The target is a transcription elongation factor from Candidatus Verstraetearchaeota.

Target sequence: MGGRKRRKIIKKPPKRLPTVFACPNCGNKSISIDVKKEEGRALVRCGVCGIKAEVQISPIEDAVDAYGKFIDDYYHERKLIVAQAGS

Starting nanobody: EVQLQASGGGLVQAGGSLRLSCAASGRTSDIYVSAWFRQAPGKEREFVTAISWLGRSTSYTDSVKGRFTISRDNAKNTVYLEMNSLKPEDTAVYYCATGIGIFSNGIRLPEFYDYWGQGTQVTVSS

The predicted pose of the binder on its target:
């Protein structure tokens, strides 16, 4: 005797949301990262404000590492903007 | 929501100079990358040069290095392209563009840019 029967509709549990990161530019949890390991880079994009970046990654690095590099690049650029406006 | 107006094109003799301007209006951001692309008749649009918002990073396609200079004046929301030693192969419609992001090799792709100007014709005669 078969336990369960499924015919024409397969109900799946809700997919877990993809891992997204907080955007330092707009504050939304909308950063997605496309890791291109064969190319040694990752493409970073905010789905809300549209900020884009490319960061270099090593073969052992993943999306979390790429996010950290993007954050460093973003705040580095911001510090330069603030310092220049202050002088 | 950003509008770009390119100007300064015209007809010039080979060896001559032109200065293009790209004025931005609407909401701007202090992290915009600005670029110039060009499209010659029968060719695909190609990257010419880009500049970061602070002006500290620039990139040029090889064929224009040493002849073209990109600059910006953020108080006027305007980006400039100074073109010297012009050649007939520089003949094209020049488009300015802006996109939000960090300066990287990705800035050479048209898909990086969110807003585009209408273009200005540059014609270099022999």
């Amino acid at each position: 005797m078969g336990g369960r029967k499924r015919r024409k509709i397969i109900k799946k549990p809700p997919k877990r949301l993809p891992t997204v990161f907080a955007c330092p530019n707009c504050g939304n949890k909308s950063i997605s990262i496309d890791v291109k390991k064969e190319e040694g880079r990752a493409l970073v994009r905010c789905g809300v404000c549209g900020i884009k970046a490319e960061v270099q990654i090593s073969p052992i690095e993943d999306a979390v590492d790429a996010y950290g590099k993007f954050i460093d690049d973003y705040y580095h650029e911001r510090k330069l903007i603030v310092a220049q406006a202050g002088s | 929501e950003v509008q770009l107006q390119a100007s300064g094109g015209g007809l010039v003799q080979a060896g001559g100079s032109l200065r293009l301007s790209c004025a931005a209006s609407g909401r701007t951001s202090d992290i915009y990358v600005s670029a110039w692309f060009r499209q010659a008749p029968g060719k695909e649009r190609e990257f010419v040069t880009a500049i970061s918002w602070l002006g500290r990073s620039t990139s040029y396609t090889d064929s224009v290095k040493g002849r073209f200079t990109i600059s910006r004046d953020n108080a006027k929301n305007t980006v400039y392209l100074e073109m010297n030693s012009l050649k007939p192969e520089d003949t094209a419609v020049y488009y300015c563009a802006t996109g939000i992001g960090i300066f990287s090799n990705g800035i050479r792709l048209p898909e990086f840019y969110d807003y585009w100007g209408q273009g200005t014709q540059v014609t270099v005669s022999s």

All structures and binding outcomes here are predicted, not measured.

## Mutant 1: position 114

If we introduce p.Asp114Val, we see looser predicted binding, so the starting design remains the parent sequence. The replacement removes a negative charge from CDR3. Neither version docks convincingly, so contacts cannot explain the difference.

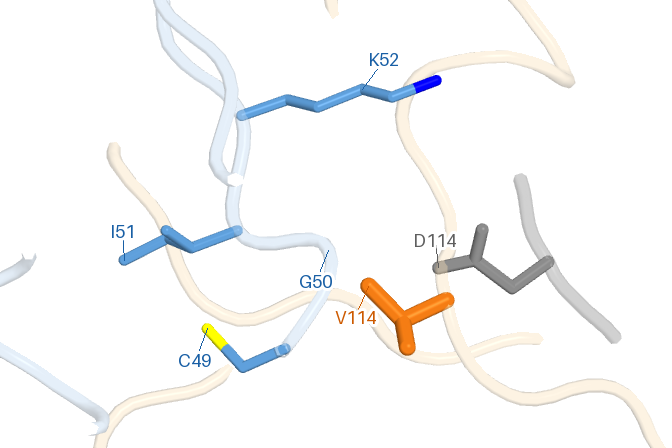
Binder replacement p.Asp114Val, old side chain gray and new orange, with target Cys49 to Lys52 in blue. Dashes in these pictures mark polar contacts in a single prediction; only those that persist from model to model count as bonds in the text.

## Mutant 2: position 100

For p.Ile100Arg, the model expects binding to fall. A hydrophobic CDR3 side chain becomes long and positive, but the binder still has no reliable placement, leaving the cause open.

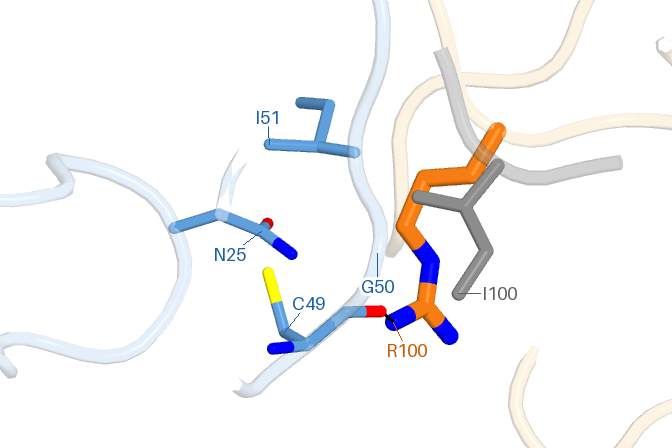
Replacement p.Ile100Arg with target Asn25 and Cys49 to Ile51.

## Mutant 3: position 57

Relative to the parent sequence, p.Ser57Arg makes a better predicted binder. A credible complex now emerges, with Arg57 in CDR2 forming a salt bridge to Glu77 on the target's helix. Arginine offers reach and charge that serine lacks, which may help settle the binder. It is carried forward.

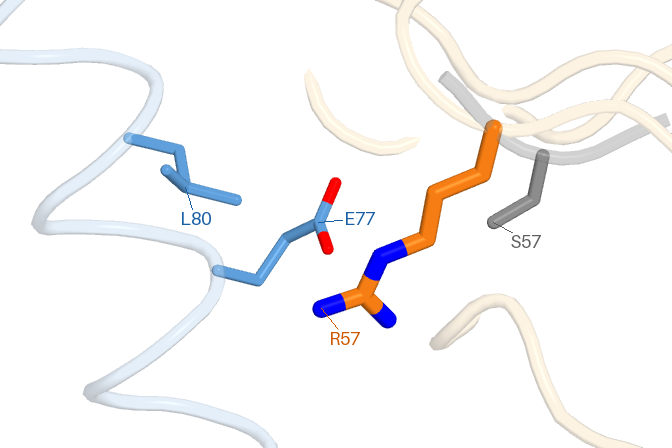
Replacement p.Ser57Arg with target Glu77 and Leu80.

## Mutant 4: positions 29 and 30

With p.Ser29Asp/p.Asp30Ser, we see much tighter predicted binding. In CDR1, the salt bridge to target Arg78 passes from position 30 to the previously unengaged 29, which adds a backbone hydrogen bond. Ser30 bonds to target Asn25, while binder Trp53 and Leu54 trade packing on target Ile81 for backbone bonds to Glu77. The acid seems better placed at 29, though neither replacement is tested alone. Both are kept.

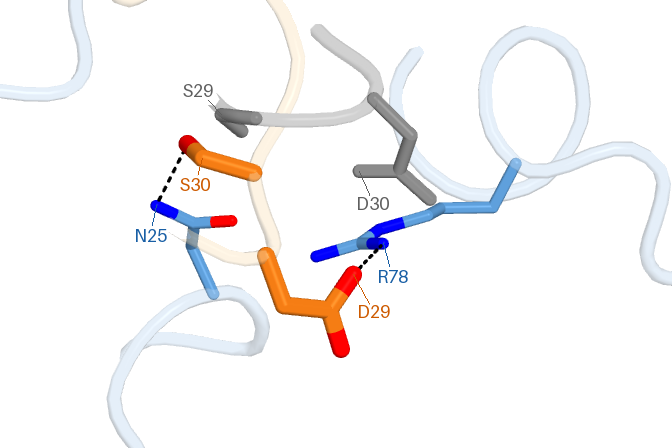
Replacements p.Ser29Asp/p.Asp30Ser with target Asn25 and Arg78, the old binder overlaid on the new pose.

## Mutant 5: positions 52, 102 and 112

For p.Ser52Gly/p.Ile102Leu/p.Phe112Tyr, the model expects binding to fall sharply. Leu102 and Tyr112 preserve their predecessors' CDR3 contacts, and Gly52 loses only a glancing touch on target Glu77. Farther away, binder Asp29 releases target Arg78, so the damage may be indirect.

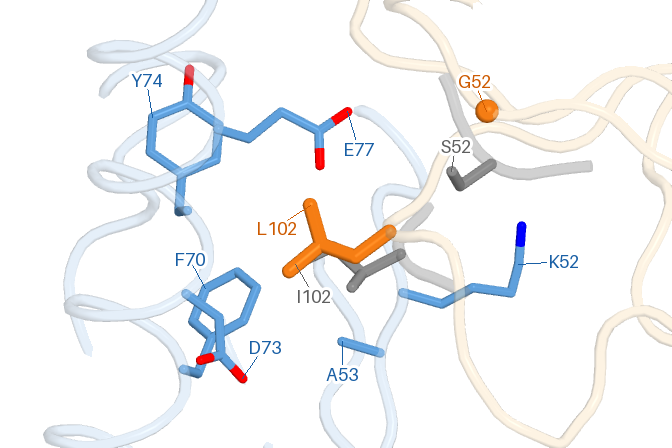
Replacements p.Ser52Gly/p.Ile102Leu with target Ala53, Phe70, Tyr74 and Glu77.

## Mutant 6: positions 54 and 100

Against the parent sequence, p.Leu54Trp/p.Ile100Asp makes a far poorer predicted binder, with no dependable docking. Leu54 in the parent rests against target Glu77 and Lys79, while Ile100 covers target Gly50 and Ile51 and pairs backbones with Lys52. Burying an acid there could be costly, as could the added bulk in CDR2.

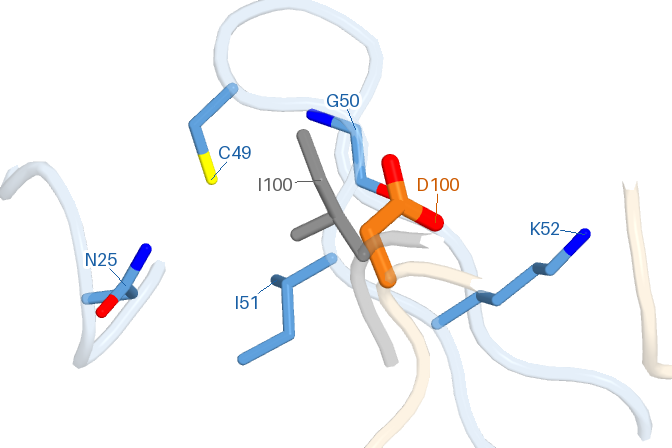
Replacement p.Ile100Asp with target Asn25 and Cys49 to Lys52.

## Mutant 7: positions 100 and 101

If we introduce p.Ile100Glu/p.Gly101Tyr, predicted binding is much looser, and the complex becomes uncertain. An acid again replaces nonpolar packing, and a large ring displaces a glycine that just grazes target Ile51 and Lys52. Either might disturb CDR3's pairing with that strand.

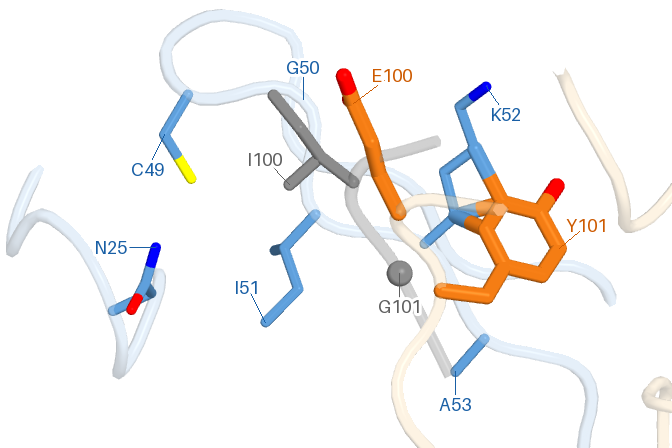
Replacements p.Ile100Glu/p.Gly101Tyr with target Cys49 to Ala53.

## Mutant 8: positions 54, 102 and 112

For p.Leu54Ser/p.Ile102Thr/p.Phe112Ile, binding is expected to drop steeply. Thr102 still meets target Phe70, Asp73 and Tyr74 but loses Ala53 and the backbone pairing with Lys52, which binder Ile112 scarcely reaches. Ser54 gains hydrogen bonds, yet the binder shifts and CDR1 loses its bonds to target Asn25 and Arg78. Smaller side chains may anchor CDR3 less well.

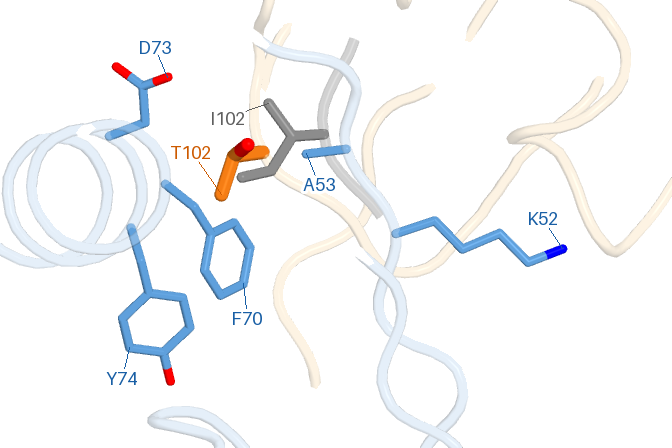
Replacement p.Ile102Thr with target Lys52, Ala53, Phe70, Asp73 and Tyr74.

## Mutant 9: position 114

Relative to the parent sequence, p.Asp114Pro makes a much poorer predicted binder that cannot be placed reliably. The replacement removes a salt bridge to target Lys52, and proline may also distort the base of CDR3. Together with the valine result, this suggests that aspartate matters here.

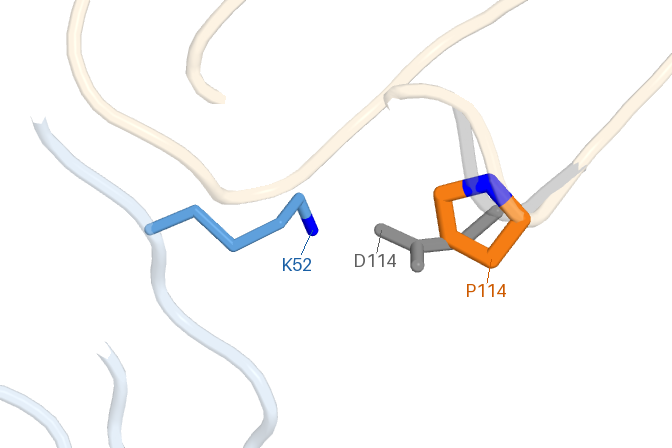
Replacement p.Asp114Pro with target Lys52, the mutant overlaid on the parent's pose.

## Mutant 10: position 106

With p.Gly106Phe, we see much looser modelled binding. Glycine only brushes target Glu54, whereas the ring lies across Leu43 and Lys52 to Glu54. However, binder Asp29 loses its salt bridge, Ile31 leaves target Ile51, and Trp53 loses its backbone bond to target Glu77. Accommodating the ring in this parent apparently costs the other loops more than it gains.

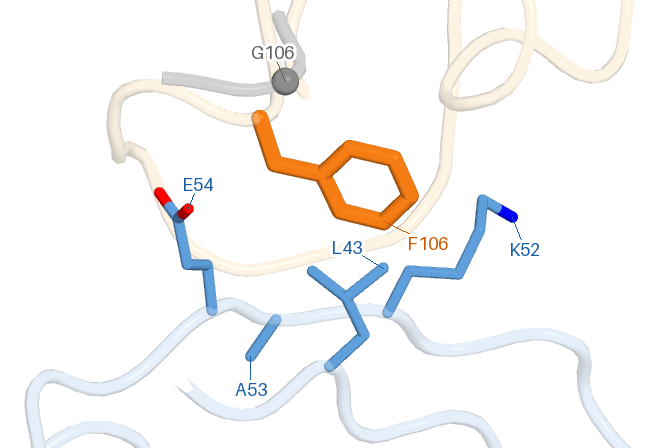
Replacement p.Gly106Phe with target Leu43 and Lys52 to Glu54.

## Mutant 11: positions 56, 101 and 106

For p.Arg56Lys/p.Gly101Pro/p.Gly106Asn, the model expects a large fall in binding and finds no convincing complex. All three original residues touch the target only lightly, so lost contacts explain little. Replacing two glycines may deny CDR3 a backbone shape it needs.

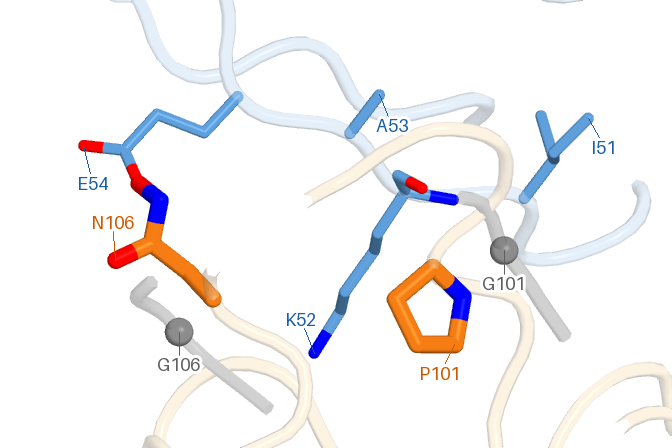
Replacements p.Gly101Pro/p.Gly106Asn with target Ile51 to Glu54.

## Mutant 12: positions 53 and 102

Compared with the parent sequence, p.Trp53Arg/p.Ile102Trp gives a far poorer predicted binder with no settled placement. Ile102 in the parent fits between target Ala53 and the helix at Phe70, Asp73 and Tyr74, where tryptophan may be too large. Losing Trp53's packing against target Glu77 could also contribute.

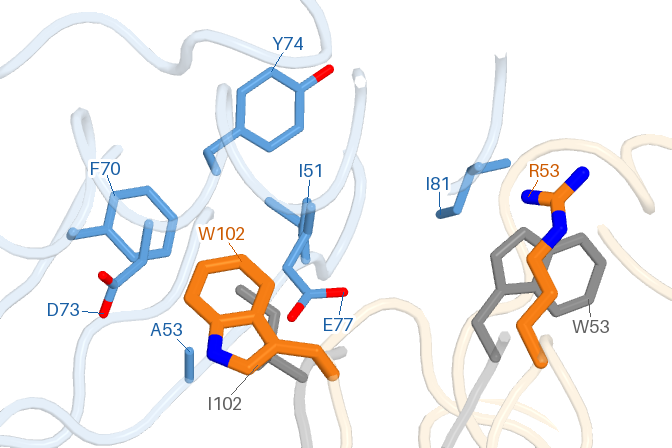
Replacements p.Trp53Arg/p.Ile102Trp with target Ala53, Phe70, Tyr74 and Glu77.

## Mutant 13: positions 53, 100 and 106

If we introduce p.Trp53Ser/p.Ile100Pro/p.Gly106Phe, we see tighter predicted binding, and all three join the parent sequence. Ser53 lets go of target Glu77. Pro100 gives up one hydrogen bond but still covers target Gly50 and Ile51 and pairs with Lys52, while Phe106 lies on target Leu43, Lys52 and Ala53.

The binder shifts: Asp29 and Ser30 exchange partners, and Ile31 and Leu54 reach target Ile81 and Leu80, respectively. Since Phe106 alone is harmful, the smaller residue at 53, the rigid one at 100, or both probably allow a fit that suits the ring.

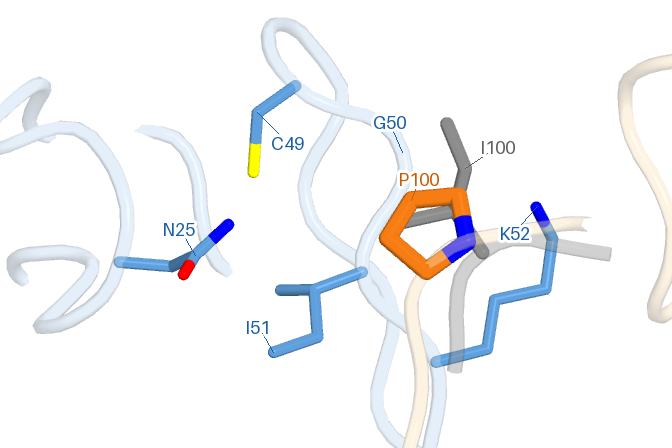
Replacement p.Ile100Pro with target Asn25 and Cys49 to Lys52.

## Mutant 14: positions 100 and 106

For p.Pro100Ala/p.Phe106Trp, the model expects binding to fall sharply. Ala100 keeps the backbone pairing but no longer covers target Gly50 and Ile51. Trp106 retains phenylalanine's contacts, while binder Ile31 loses target Arg78 and Ile81. Thinner packing on both strand and helix is a plausible cause.

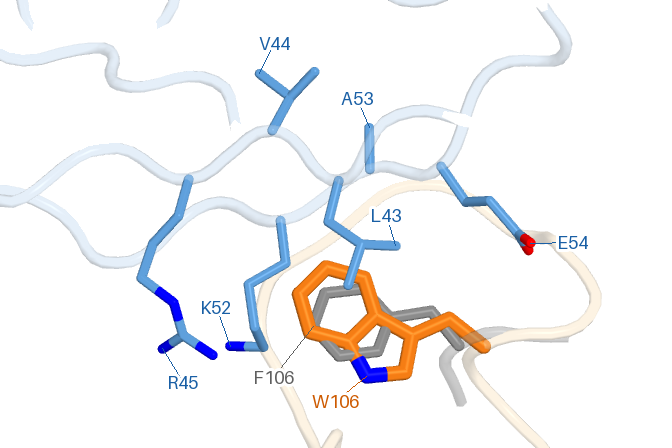
Replacement p.Phe106Trp with target Leu43 and Lys52 to Glu54.

## Mutant 15: positions 29, 100 and 106

Relative to the parent sequence, p.Asp29Ser/p.Pro100Arg/p.Phe106Tyr makes a much poorer predicted binder. Ser29 drops the hydrogen bond to target Asn25, and Arg100 loses packing against target Ile51. Tyr106 matches phenylalanine's contacts, which points toward the other two replacements without isolating either.

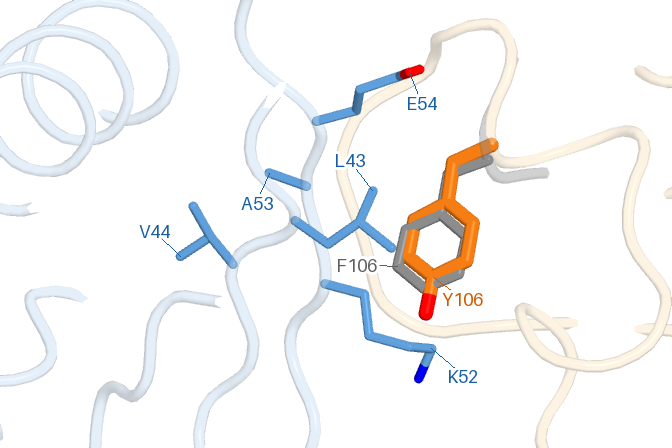
Replacement p.Phe106Tyr with target Leu43 and Lys52 to Glu54.

## Mutant 16: positions 29, 100 and 106

With p.Asp29Ser/p.Pro100Arg/p.Phe106Ser, we see much looser predicted binding. Ser106 hydrogen-bonds to target Glu54 but supplies none of the ring's packing, and binder Ser104 and Asn105 lose their bonds to that glutamate. Ser29 only grazes target Asn25, and Arg100 trades target Ile51 for a bond to the Cys49 backbone. The new polar contacts apparently cannot cover the losses.

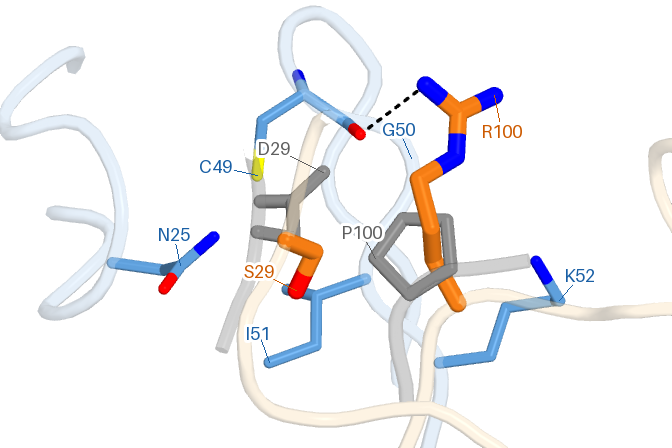
Replacements p.Asp29Ser/p.Pro100Arg with target Asn25 and Cys49 to Lys52.

## Mutant 17: positions 31, 100 and 104

For p.Ile31Leu/p.Pro100Leu/p.Ser104Thr, binding is expected to drop steeply. Leu100 adds contact with target Cys49, but Leu31 loses target Glu77 and Thr104 loses the hydrogen bond to target Glu54. Binder Ile102 also comes away from the helix, suggesting that modest changes in shape can unseat a neighboring anchor.

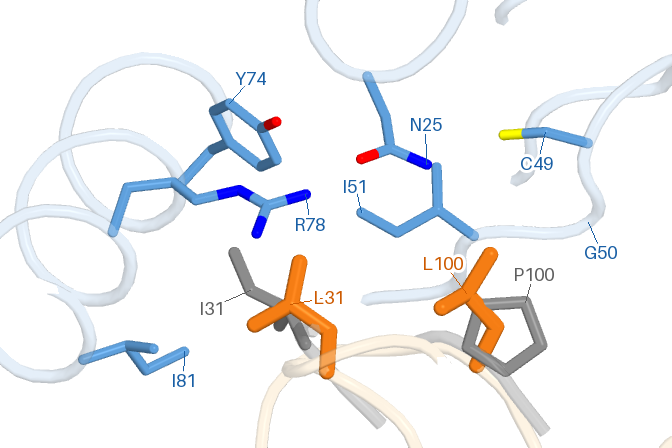
Replacements p.Ile31Leu/p.Pro100Leu with target Cys49 to Ile51, Tyr74, Arg78 and Ile81.

## Mutant 18: position 31

Against the parent sequence, p.Ile31Tyr makes a far poorer predicted binder, without a trustworthy docking. Ile31 in CDR1 nestles among target Tyr74, Glu77, Arg78 and Ile81. That helical surface probably suits a compact, branched side chain and lacks room for tyrosine.

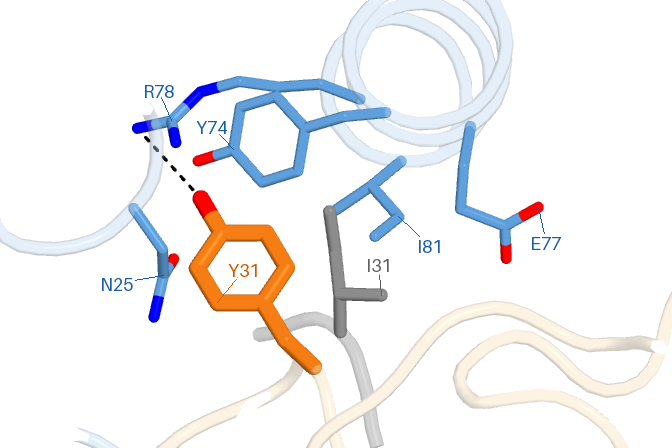
Replacement p.Ile31Tyr with target Tyr74, Glu77, Arg78 and Ile81.

## Mutant 19: positions 56, 101 and 104

If we introduce p.Arg56Lys/p.Gly101Leu/p.Ser104Arg, predicted binding is much looser. Lys56 and Leu101 gain packing on target Gln84 and Lys52, respectively, and Arg104 leaves target Glu54 for a salt bridge with Asp73. Binder Asn105 and Phe106 both lose their backbone bonds to Glu54, so the new contacts may pull this part of CDR3 off the strand.

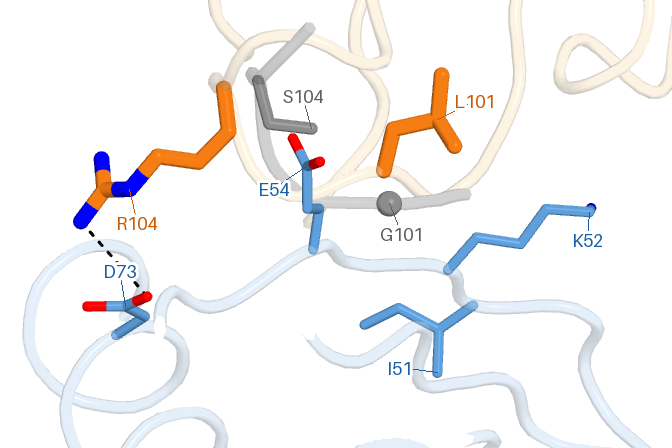
Replacements p.Gly101Leu/p.Ser104Arg with target Ile51, Lys52, Glu54 and Asp73.

## What the predictions favor

Mutant 13 is the best design, predicted to bind far better than the start. It carries p.Ser29Asp/p.Asp30Ser/p.Trp53Ser/p.Ser57Arg/p.Ile100Pro/p.Gly106Phe.

Its sequence: EVQLQASGGGLVQAGGSLRLSCAASGRTDSIYVSAWFRQAPGKEREFVTAISSLGRRTSYTDSVKGRFTISRDNAKNTVYLEMNSLKPEDTAVYYCATGPGIFSNFIRLPEFYDYWGQGTQVTVSS

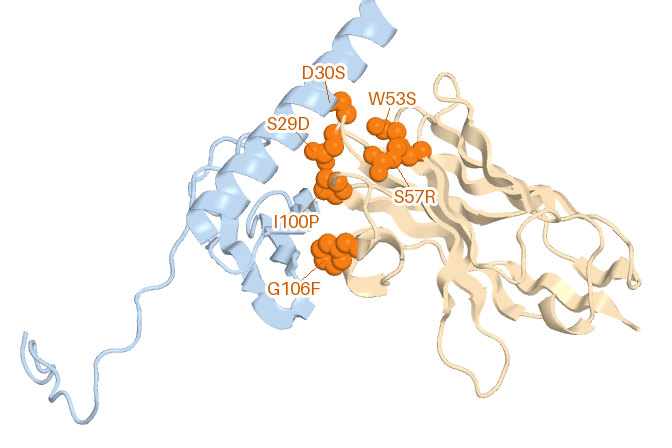
The final complex, target pale blue and binder pale orange, with side chains that differ from the start as orange spheres.

The predictions favor a CDR3 that follows the target strand from Gly50 to Glu54. Binder Pro100 and Ile102 pair backbones with target Lys52 and supply compact nonpolar packing, while Phe112 and Asp114 meet that lysine with a ring and a negative charge. A small polar Ser104 and backbone bonds from Asn105 and Phe106 hold target Glu54. Phenylalanine at 106 is favored only in the company of Ser53 and Pro100.

Against the target helix, the model prefers aliphatic binder residues at 31 and 54, with Asp29 and Ser30 hydrogen-bonding to target Asn25 and Arg78. Arg57 helps a credible complex first appear, though it is not among the final contacts.

The predictions argue against tyrosine at binder position 31 and against losing Asp114. Less certainly, because the replacements come in groups, they disfavor charge at 100, replacing Gly101 or Ile102, and enlarging Ser104. Extra local contacts often come with weaker predicted binding when existing ones are lost elsewhere, so each replacement is best judged across all three loops.